# Nanobody substitutions against an Acetobacteraceae protein

A tryptophan, with its broad aromatic ring, sits in a loop among the helices of this target, a large polyvalent protein associated domain-containing protein from Acetobacteraceae.

Target sequence, possibly a single domain: MAQEAEMEAIASLRSDPAWASLIQSDTGDGTIAAKNIRALLKTSFPETKFSVRKLHYGTLKVTWEAGPTRDAVCAVTSRFASGTYDAHTDCHGSCLTPWMRVFGHADHIFLSRG

Starting nanobody sequence: EVQLVESGGGLVQPGGSLRLSCAASGFSLFFAFDIGWVRRAPGKGEELVARIDVPINVTSYADSVKGRFTISADISKNTAYLQMNSLRVEDTAVYYCAKGDAGFLLGPRFVDYWGQGTLVTVSS

Predicted structure:
């Protein structure tokens, strides 16, 4: 039941034309997530230049000088961050959502607005 | 608690327009991944009509309403809207504002929070 719903959600995301420009991969090292974050940030804030760097396995840092607030950028990047505890499922660490399974994730995403 | 309150339904002639509103409370639309509209027509199942990923302003529409309906959000009022133009008799349905807890509205099965519904009747 829950597994079937999760697989259906994954299949739906893979075929949804709204996300056709994103790279699909079920990886947690941060490389694919970083590429997808860059694409979404360019869509959301086309006049702002972002740096999205992988610091090490599973850890990304997003930096920019001016433009959107930290909260605004977080609203875009948080869907890729797997390190958040999910109290609804009592899941620790690697709680992967269907979004993360399709478009990649990182454990931690640090935001720095200069 | 999450609440979704729809308004704006009513009786309209074919070719007419209506704007539905969904006032959200208990969460901010700014942090919602997806919010949208599902309709249930008499004798038909539920159809996801439109959805918007608010933080990145990405929208998606059912083929049956493309070009006629527009979904939008006003974050300052915490309200989502569905502008329905060129209405047809087959658009007659109860329209529900819908939100998924994990974010993405991929169909009616993935809705975790429903509004009460607002009736739209398109009739000459």
């Amino acid at each position: 039941m829950a597994q079937e719903a999760e697989m259906e959600a994954i299949a739906s995301l893979r075929s949804d034309p709204a996300w056709a420009s994103l790279i699909q991969s079920d990886t947690g090292d941060g490389t694919i997530a970083a590429k997808n974050i860059r694409a979404l940030l360019k869509t959301s804030f086309p006049e702002t230049k972002f740096s999205v760097r992988k610091l090490h396995y599973g850890t990304l840092k997003v930096t920019w000088e001016a433009g959107p607030t930290r909260d605004a950028v977080c609203a875009v990047t948080s869907r890729f961050a797997s390190g958040t505890y999910d109290a609804h499922t009592d899941c620790h660490g690697s709680c992967l959502t269907p979004w993360m399974r399709v478009f990649g994730h990182a454990d931690h995403i640090f935001l720095s607005r200069g | 608690e999450v609440q979704l309150v729809e308004s704006g339904g009513g009786l309209v002639q074919p070719g007419g327009s209506l704007r539905l509103s969904c006032a959200a409370s208990g969460f901010s639309l700014f942090f919602a991944f997806d919010i949208g509209w599902v309709r249930r027509a008499p004798g038909k199942g539920e159809e996801l009509v439109a959805r918007i990923d608010v933080p990145i302003n990405v929208t998606s529409y059912a083929d049956s309403v493309k070009g006629r309906f527009t979904i939008s959000a006003d974050i300052s009022k915490n309200t989502a809207y569905l502008q329905m133009n060129s209405l047809r008799v087959e658009d007659t349905a109860v329209y529900y504002c819908a939100k998924g807890d994990a974010g993405f509205l991929l169909g009616p099965r993935f809705v975790d929070y429903w509004g009460q519904g607002t009736l739209v009747t398109v009739s000459s």

Every structure and outcome here comes from computer prediction, and no binding has been measured. Numbering runs sequentially along each chain, and CDR1, CDR2 and CDR3 are the nanobody's binding loops. Each design makes substitutions in the parent, the best nanobody so far, and is compared with it.

## Ile56 to Gln

Does Ile56 to Gln, in CDR2, improve predicted binding?

Result: No, it makes it worse. Neither this design nor the starting nanobody is placed reliably on the target, so contacts cannot explain the difference.

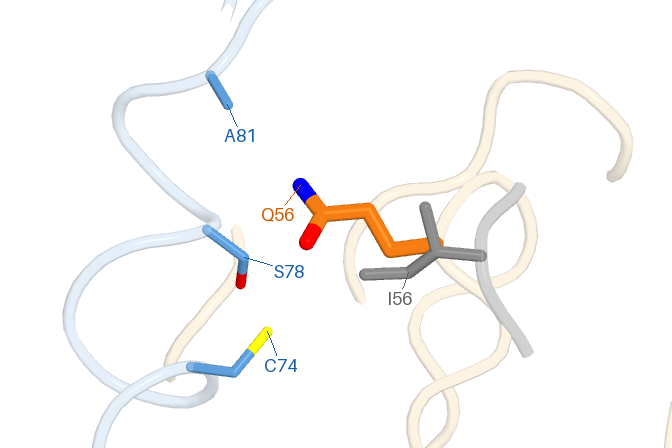
Ile56 to Gln near target Cys74, Ser78 and Ala81, with the old binder laid onto the new pose (old side chain gray, new orange, target blue). Here and below, any dashes link polar atoms that lie close in one sampled model; some don't hold up in repeat predictions, and the text doesn't count them.

## Ile56 to Val

How does Ile56 to Val change predicted affinity?

Result: It probably raises it greatly. The nanobody now takes a definite pose, with Val56 against target Trp19, Leu40 and Val76. Valine is hydrophobic like isoleucine but one carbon smaller, which suggests a greasy patch with little spare room. This design becomes the parent.

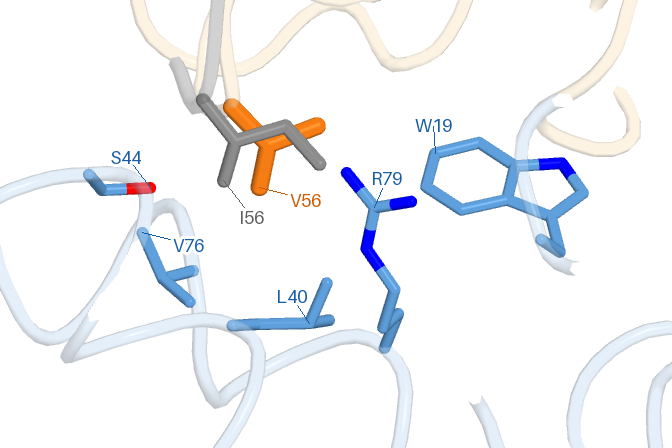
Ile56 to Val beside target Trp19, Leu40 and Val76.

## Gly103 to Arg

Is Gly103 to Arg, in CDR3, a predicted gain or loss for binding?

Result: Seemingly a large loss. Gly103 has no lasting contact with the target, yet arginine leaves the pose uncertain. The loop may need glycine's small size or flexible backbone.

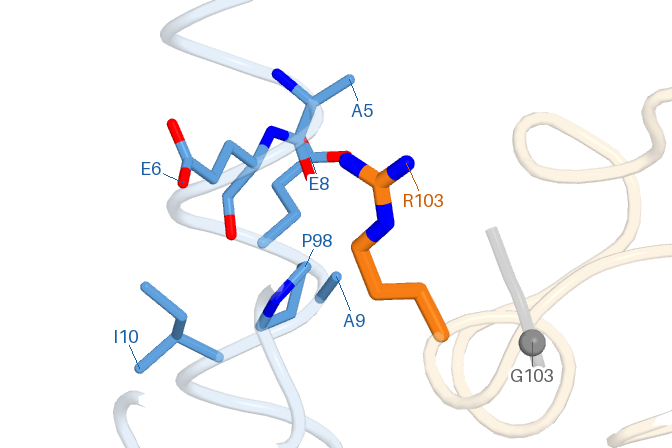
Gly103 to Arg, overlaid on the parent's pose near target Ala5, Glu6, Ala9 and Pro98.

## Arg109 to Gly

With Arg109 to Gly, in CDR3, is the nanobody expected to hold on as well as before?

Result: No, far less well. Arg109 forms a salt bridge with target Glu8, and with glycine no dependable pose emerges. Losing the charge pair and loosening the loop could both contribute.

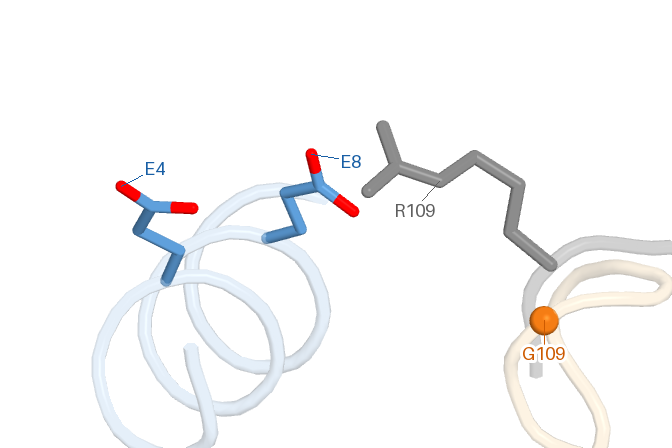
Arg109 to Gly near target Glu4 and Glu8.

## Phe31 to Asp and Phe33 to Leu

Do Phe31 to Asp and Phe33 to Leu, both in CDR1, improve modelled binding?

Result: No, they make it worse. Leu33 keeps the old ring's contact with target Arg79, but Asp31 gives up the packing against target Ala75. Binder Leu106 also loses target Leu13. Reduced nonpolar contact is a plausible cause, though neither substitution is isolated.

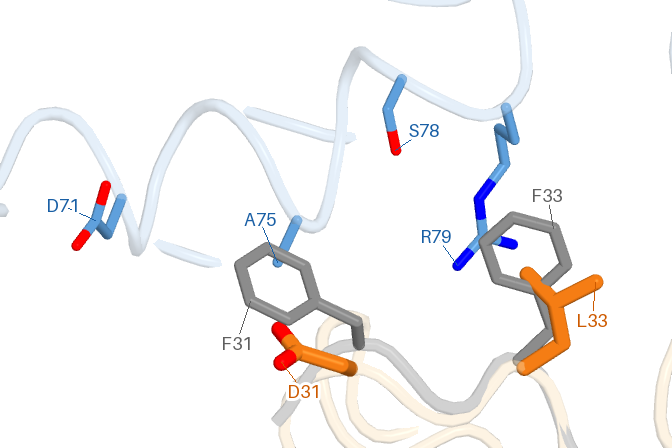
Phe31 to Asp and Phe33 to Leu near target Ala75 and Arg79.

## Gly103 to Leu

How does Gly103 to Leu change computed affinity?

Result: It probably lowers it sharply. Glycine has no stable contact to lose, but leucine unsettles the pose just as arginine does. Since a neutral and a charged side chain fare alike, bulk or backbone shape is the likelier problem.

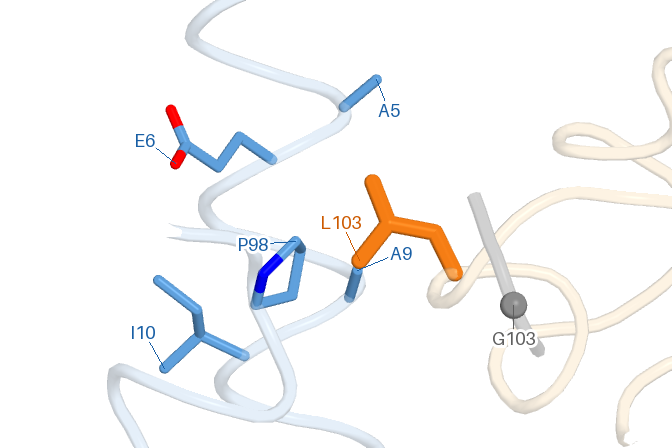
Gly103 to Leu, overlaid on the parent's pose near target Ala5, Ala9 and Pro98.

## Asp53 to Glu and Phe110 to Leu

Are Asp53 to Glu, in CDR2, and Phe110 to Leu, in CDR3, a predicted gain or loss?

Result: Seemingly a large loss. In the parent, Asp53 lies against target Trp19 and forms a salt bridge with target Arg79, while Phe110 rests on target Glu8 and Ala9. The new design has no reliable placement. Glutamate keeps the charge but may reach too far, although this pair cannot show which substitution matters.

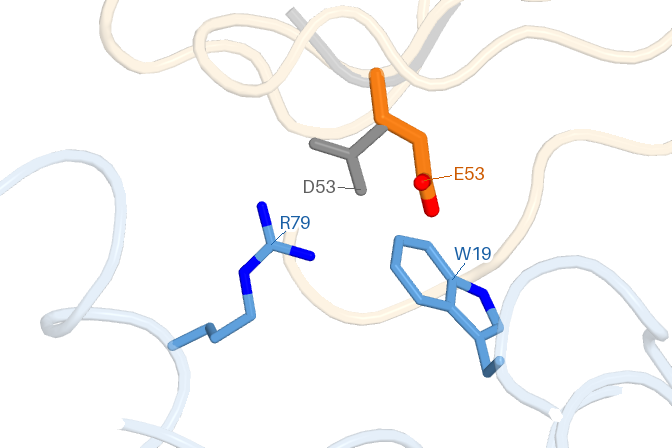
Asp53 to Glu, overlaid on the parent's pose beside target Trp19 and Arg79.

## Arg51 to Gln and Phe104 to Tyr

With Arg51 to Gln, in CDR2, and Phe104 to Tyr, in CDR3, is the modelled hold as good as before?

Result: No, it is much weaker. The parent's Arg51 forms a salt bridge with target Asp16, while its Phe104 makes no consistent contact. With both replaced, the pose becomes uncertain. Neutral glutamine cannot keep the charge pair, which is one possible explanation.

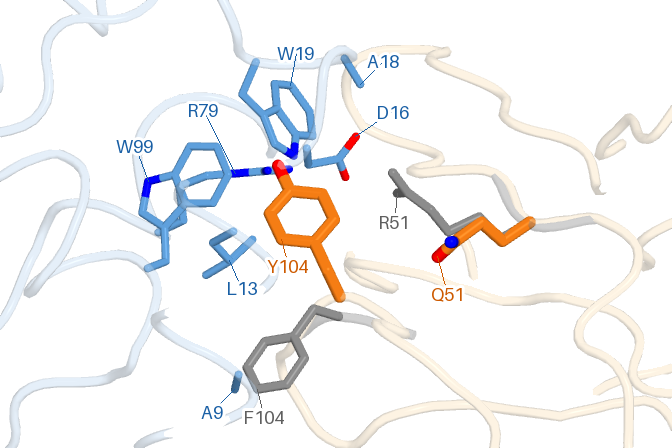
Arg51 to Gln and Phe104 to Tyr, overlaid on the parent's pose near target Leu13, Asp16 and Trp99.

## Phe30 to Arg

Does Phe30 to Arg, in CDR1, improve predicted binding?

Result: Yes. Phe30 lies across target Asp71, Ala72 and Ala75, whereas Arg30 meets only Asp71, and binder Phe110 gains target Ala5. A positive side chain may suit the acidic Asp71, although no salt bridge appears. Arg30 is carried forward with Val56.

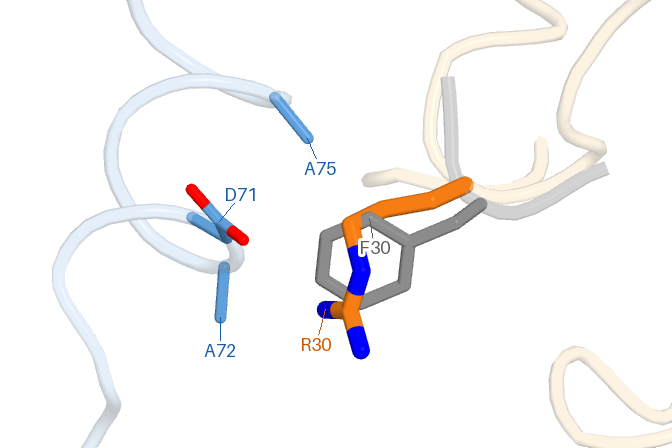
Phe30 to Arg beside target Asp71, Ala72 and Ala75.

## Gly103 to Arg with Arg30 in place

How does Gly103 to Arg change predicted affinity in this new parent?

Result: It probably lowers it greatly, as before. Replacing a glycine that has no regular target partner again costs the nanobody its clear pose, so the CDR1 substitution apparently does not ease this constraint in CDR3.

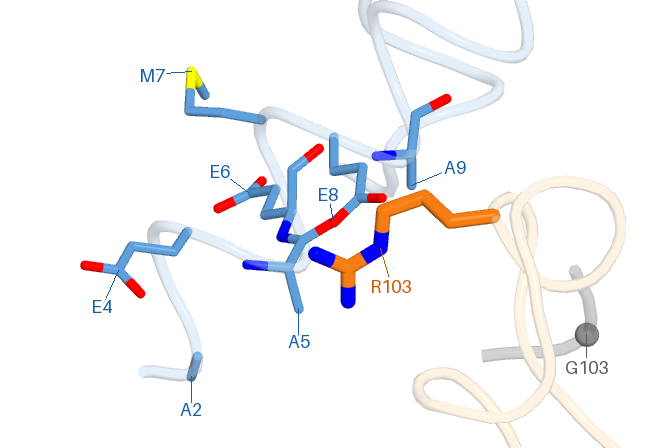
Gly103 to Arg, overlaid on the parent's pose near target Ala5, Glu6 and Glu8.

## Asp53 to Lys

Is Asp53 to Lys a gain or a loss for computed binding?

Result: Seemingly a heavy loss. Aspartate touches target Trp19 and pairs with target Arg79, whereas lysine yields no trustworthy pose. It is longer and would bring a positive charge next to Arg79. Together with the glutamate design, this suggests a need for a short acidic side chain.

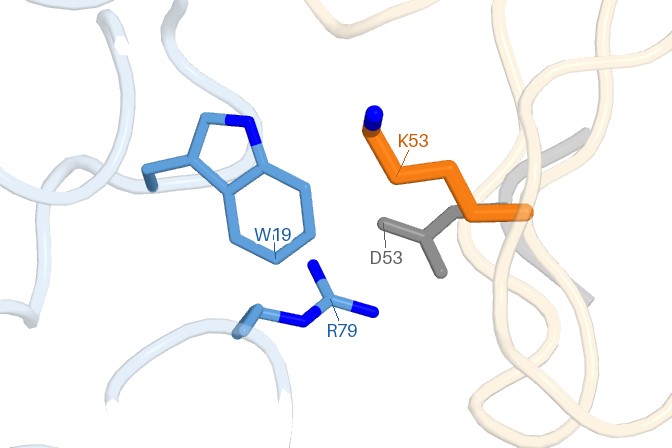
Asp53 to Lys, overlaid on the parent's pose beside target Trp19 and Arg79.

## Phe33 to Trp

With Phe33 to Trp, is the nanobody expected to hold on as well as before?

Result: Yes, about as well. Either ring lies against target Arg79, while binder Phe110 loses target Ala9. The larger ring seems to fit without adding anything, and the parent keeps Phe33.

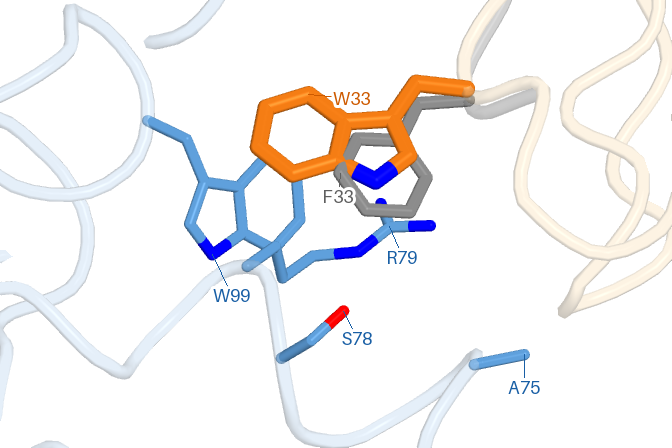
Phe33 to Trp near target Ser78, Arg79 and Trp99.

## Val56 to Ser

Does Val56 to Ser improve modelled binding?

Result: No, it makes it far worse. Valine nestles against target Trp19, Leu40 and Val76, while serine leaves the nanobody without a settled position. Serine is probably too small and polar for this patch, glutamine too long and polar, and isoleucine too bulky.

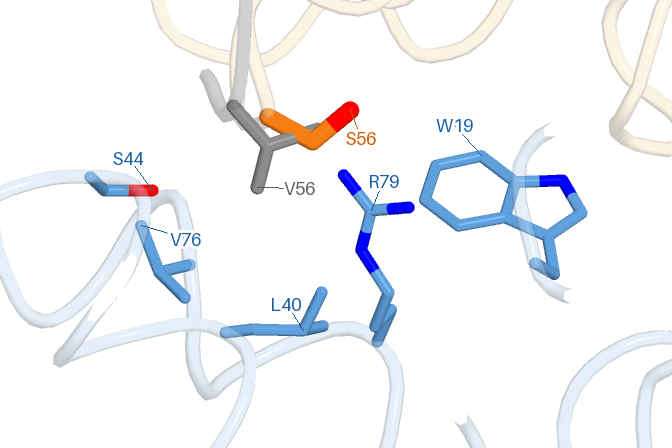
Val56 to Ser, overlaid on the parent's pose beside target Trp19, Leu40 and Val76.

## Phe31 to Ser and Ala102 to Val

How do Phe31 to Ser, in CDR1, and Ala102 to Val, in CDR3, change predicted affinity?

Result: They probably lower it a great deal. Phe31 covers target Cys74 and Ala75, but serine only grazes Ala75. Ala102 has no persistent contact, and valine merely brushes target Thr97 and Pro98. The missing ring may matter, but so may the extra bulk in CDR3.

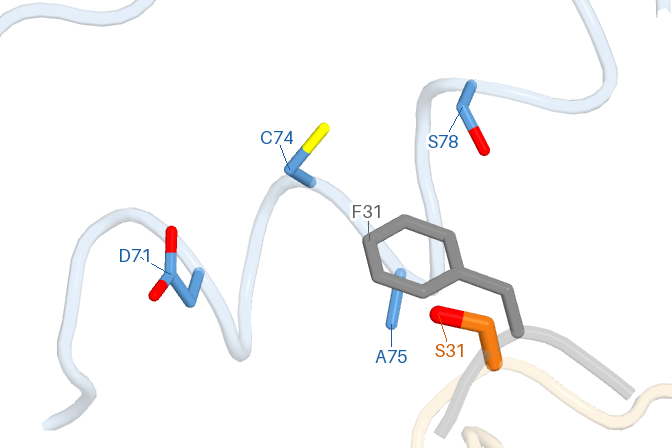
Phe31 to Ser near target Cys74 and Ala75.

## Leu29 to Ile and Phe104 to Tyr

Are Leu29 to Ile, in CDR1, and Phe104 to Tyr, in CDR3, a predicted gain or loss?

Result: Seemingly a gain. Phe104, which in this parent touches target Leu13 and Trp99, gives way to a tyrosine against target Ala9 and Pro98. Its added hydroxyl may favor this different seat. Neither side chain at binder position 29 steadily meets the target, but neighboring Arg30 gains target Ala72. Either substitution could be responsible, and both are carried forward.

The tyrosine's acceptance here also points toward Arg51 to Gln as the trouble in the earlier pair, though the parents differ.

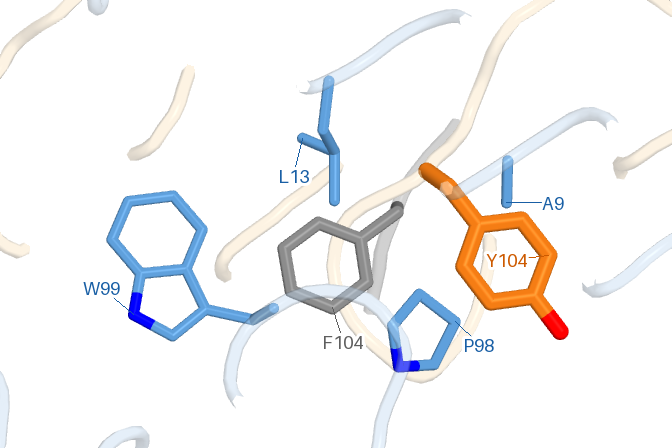
Phe104 to Tyr among target Ala9, Leu13, Pro98 and Trp99.

## Pro55 to Ala and Val58 to Ile

With Pro55 to Ala and Val58 to Ile, both in CDR2, is the computed hold as good as before?

Result: No, it is weaker. Ala55 still meets target Ala75, and Ile58 still meets target Trp19. The changes lie elsewhere: binder Arg30 loses target Asp71, and binder Phe110 trades target Ala5 for Ala9. The nanobody may be sitting a little differently.

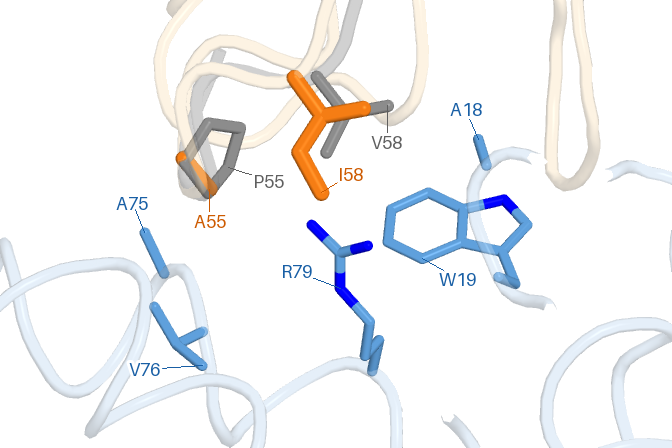
Pro55 to Ala and Val58 to Ile near target Trp19 and Ala75.

## Pro55 to Ala

Does Pro55 to Ala alone improve predicted binding?

Result: No, it makes it worse. Contact with target Ala75 survives, but binder Arg30 loses target Asp71, and binder Asp53 loses target Trp19. Proline's rigid ring probably holds CDR2 in a shape that supports other contacts. This substitution could by itself account for the preceding loss.

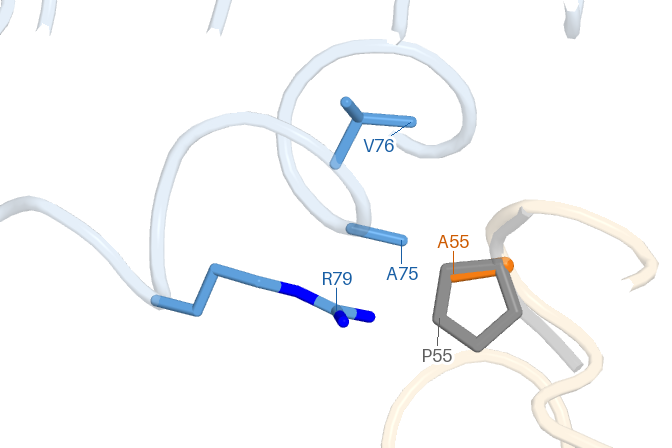
Pro55 to Ala beside target Ala75, Val76 and Arg79.

## Phe110 to Leu

How does Phe110 to Leu change modelled affinity?

Result: It probably leaves it about unchanged. Phenylalanine rests on target Ala5 and Glu8, and leucine keeps only Ala5, which appears to suffice. The parent retains Phe110. This tolerance makes Asp53 to Glu the likelier cause of the loss when the two are paired in an earlier parent.

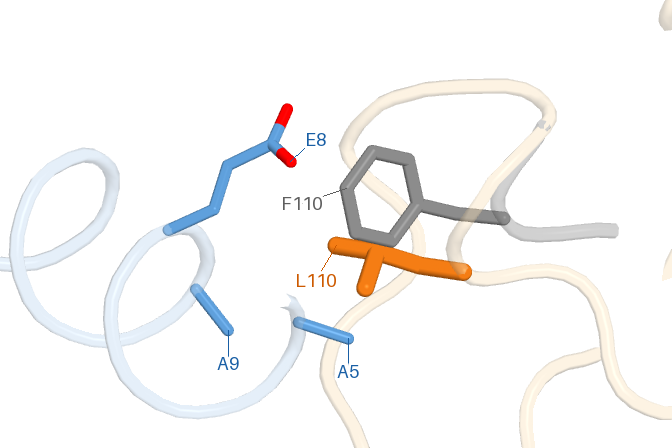
Phe110 to Leu beside target Ala5, Glu8 and Ala9.

## Arg30 to Lys and Phe31 to Ser

Are Arg30 to Lys and Phe31 to Ser a gain or a loss for predicted binding?

Result: Seemingly a loss. Arg30 now spans target Asp71, Ala72 and Ala75, whereas lysine only skims Ala75. Ser31 loses the ring's contacts with target Cys74 and Ala75. Keeping a positive charge does not seem enough to hold CDR1 against this helix, though the two effects cannot be separated.

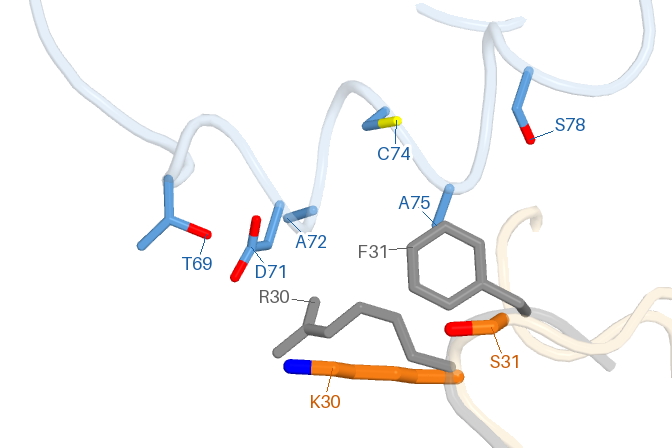
Arg30 to Lys and Phe31 to Ser near target Asp71, Ala72, Cys74 and Ala75.

## What this target wants from a binder

The best design combines Leu29 to Ile, Phe30 to Arg, Ile56 to Val and Phe104 to Tyr. It is predicted to bind far better than the start, with moderate confidence in its interface.

Final sequence: EVQLVESGGGLVQPGGSLRLSCAASGFSIRFAFDIGWVRRAPGKGEELVARIDVPVNVTSYADSVKGRFTISADISKNTAYLQMNSLRVEDTAVYYCAKGDAGYLLGPRFVDYWGQGTLVTVSS

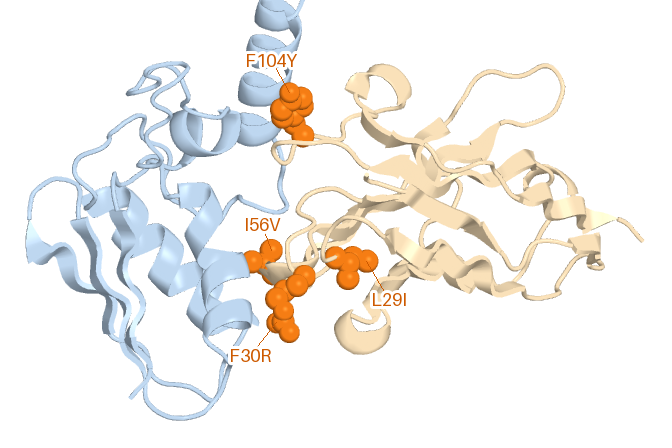
The final complex, with the target pale blue, the binder pale orange and side chains that differ from the start as orange spheres.

Around target Trp19, the predictions favor a closely fitted CDR2. It has a compact hydrophobic Val56 that also reaches target Val76, a short acidic Asp53 paired with target Arg79, a rigid Pro55 and a nonpolar Val58.

Along the target helix from Asp71 to Arg79, they favor arginine at binder position 30, phenylalanine at 31 and an aromatic ring at 33. In CDR3, Tyr104 meets target Ala9 and Pro98, Leu106 meets target Glu8, Ala9 and Ser12, and position 110 accepts phenylalanine or leucine against target Ala5. Binder Arg51 and Arg109 seem worth keeping, although their earlier salt bridges are not among the final contacts.

The predictions disfavor polar or larger side chains at binder position 56, a positive charge and probably extra length at 53, alanine at 55, and bulk in place of Gly103. Small polar residues at 31 also look unfavorable, though they appear only alongside other substitutions.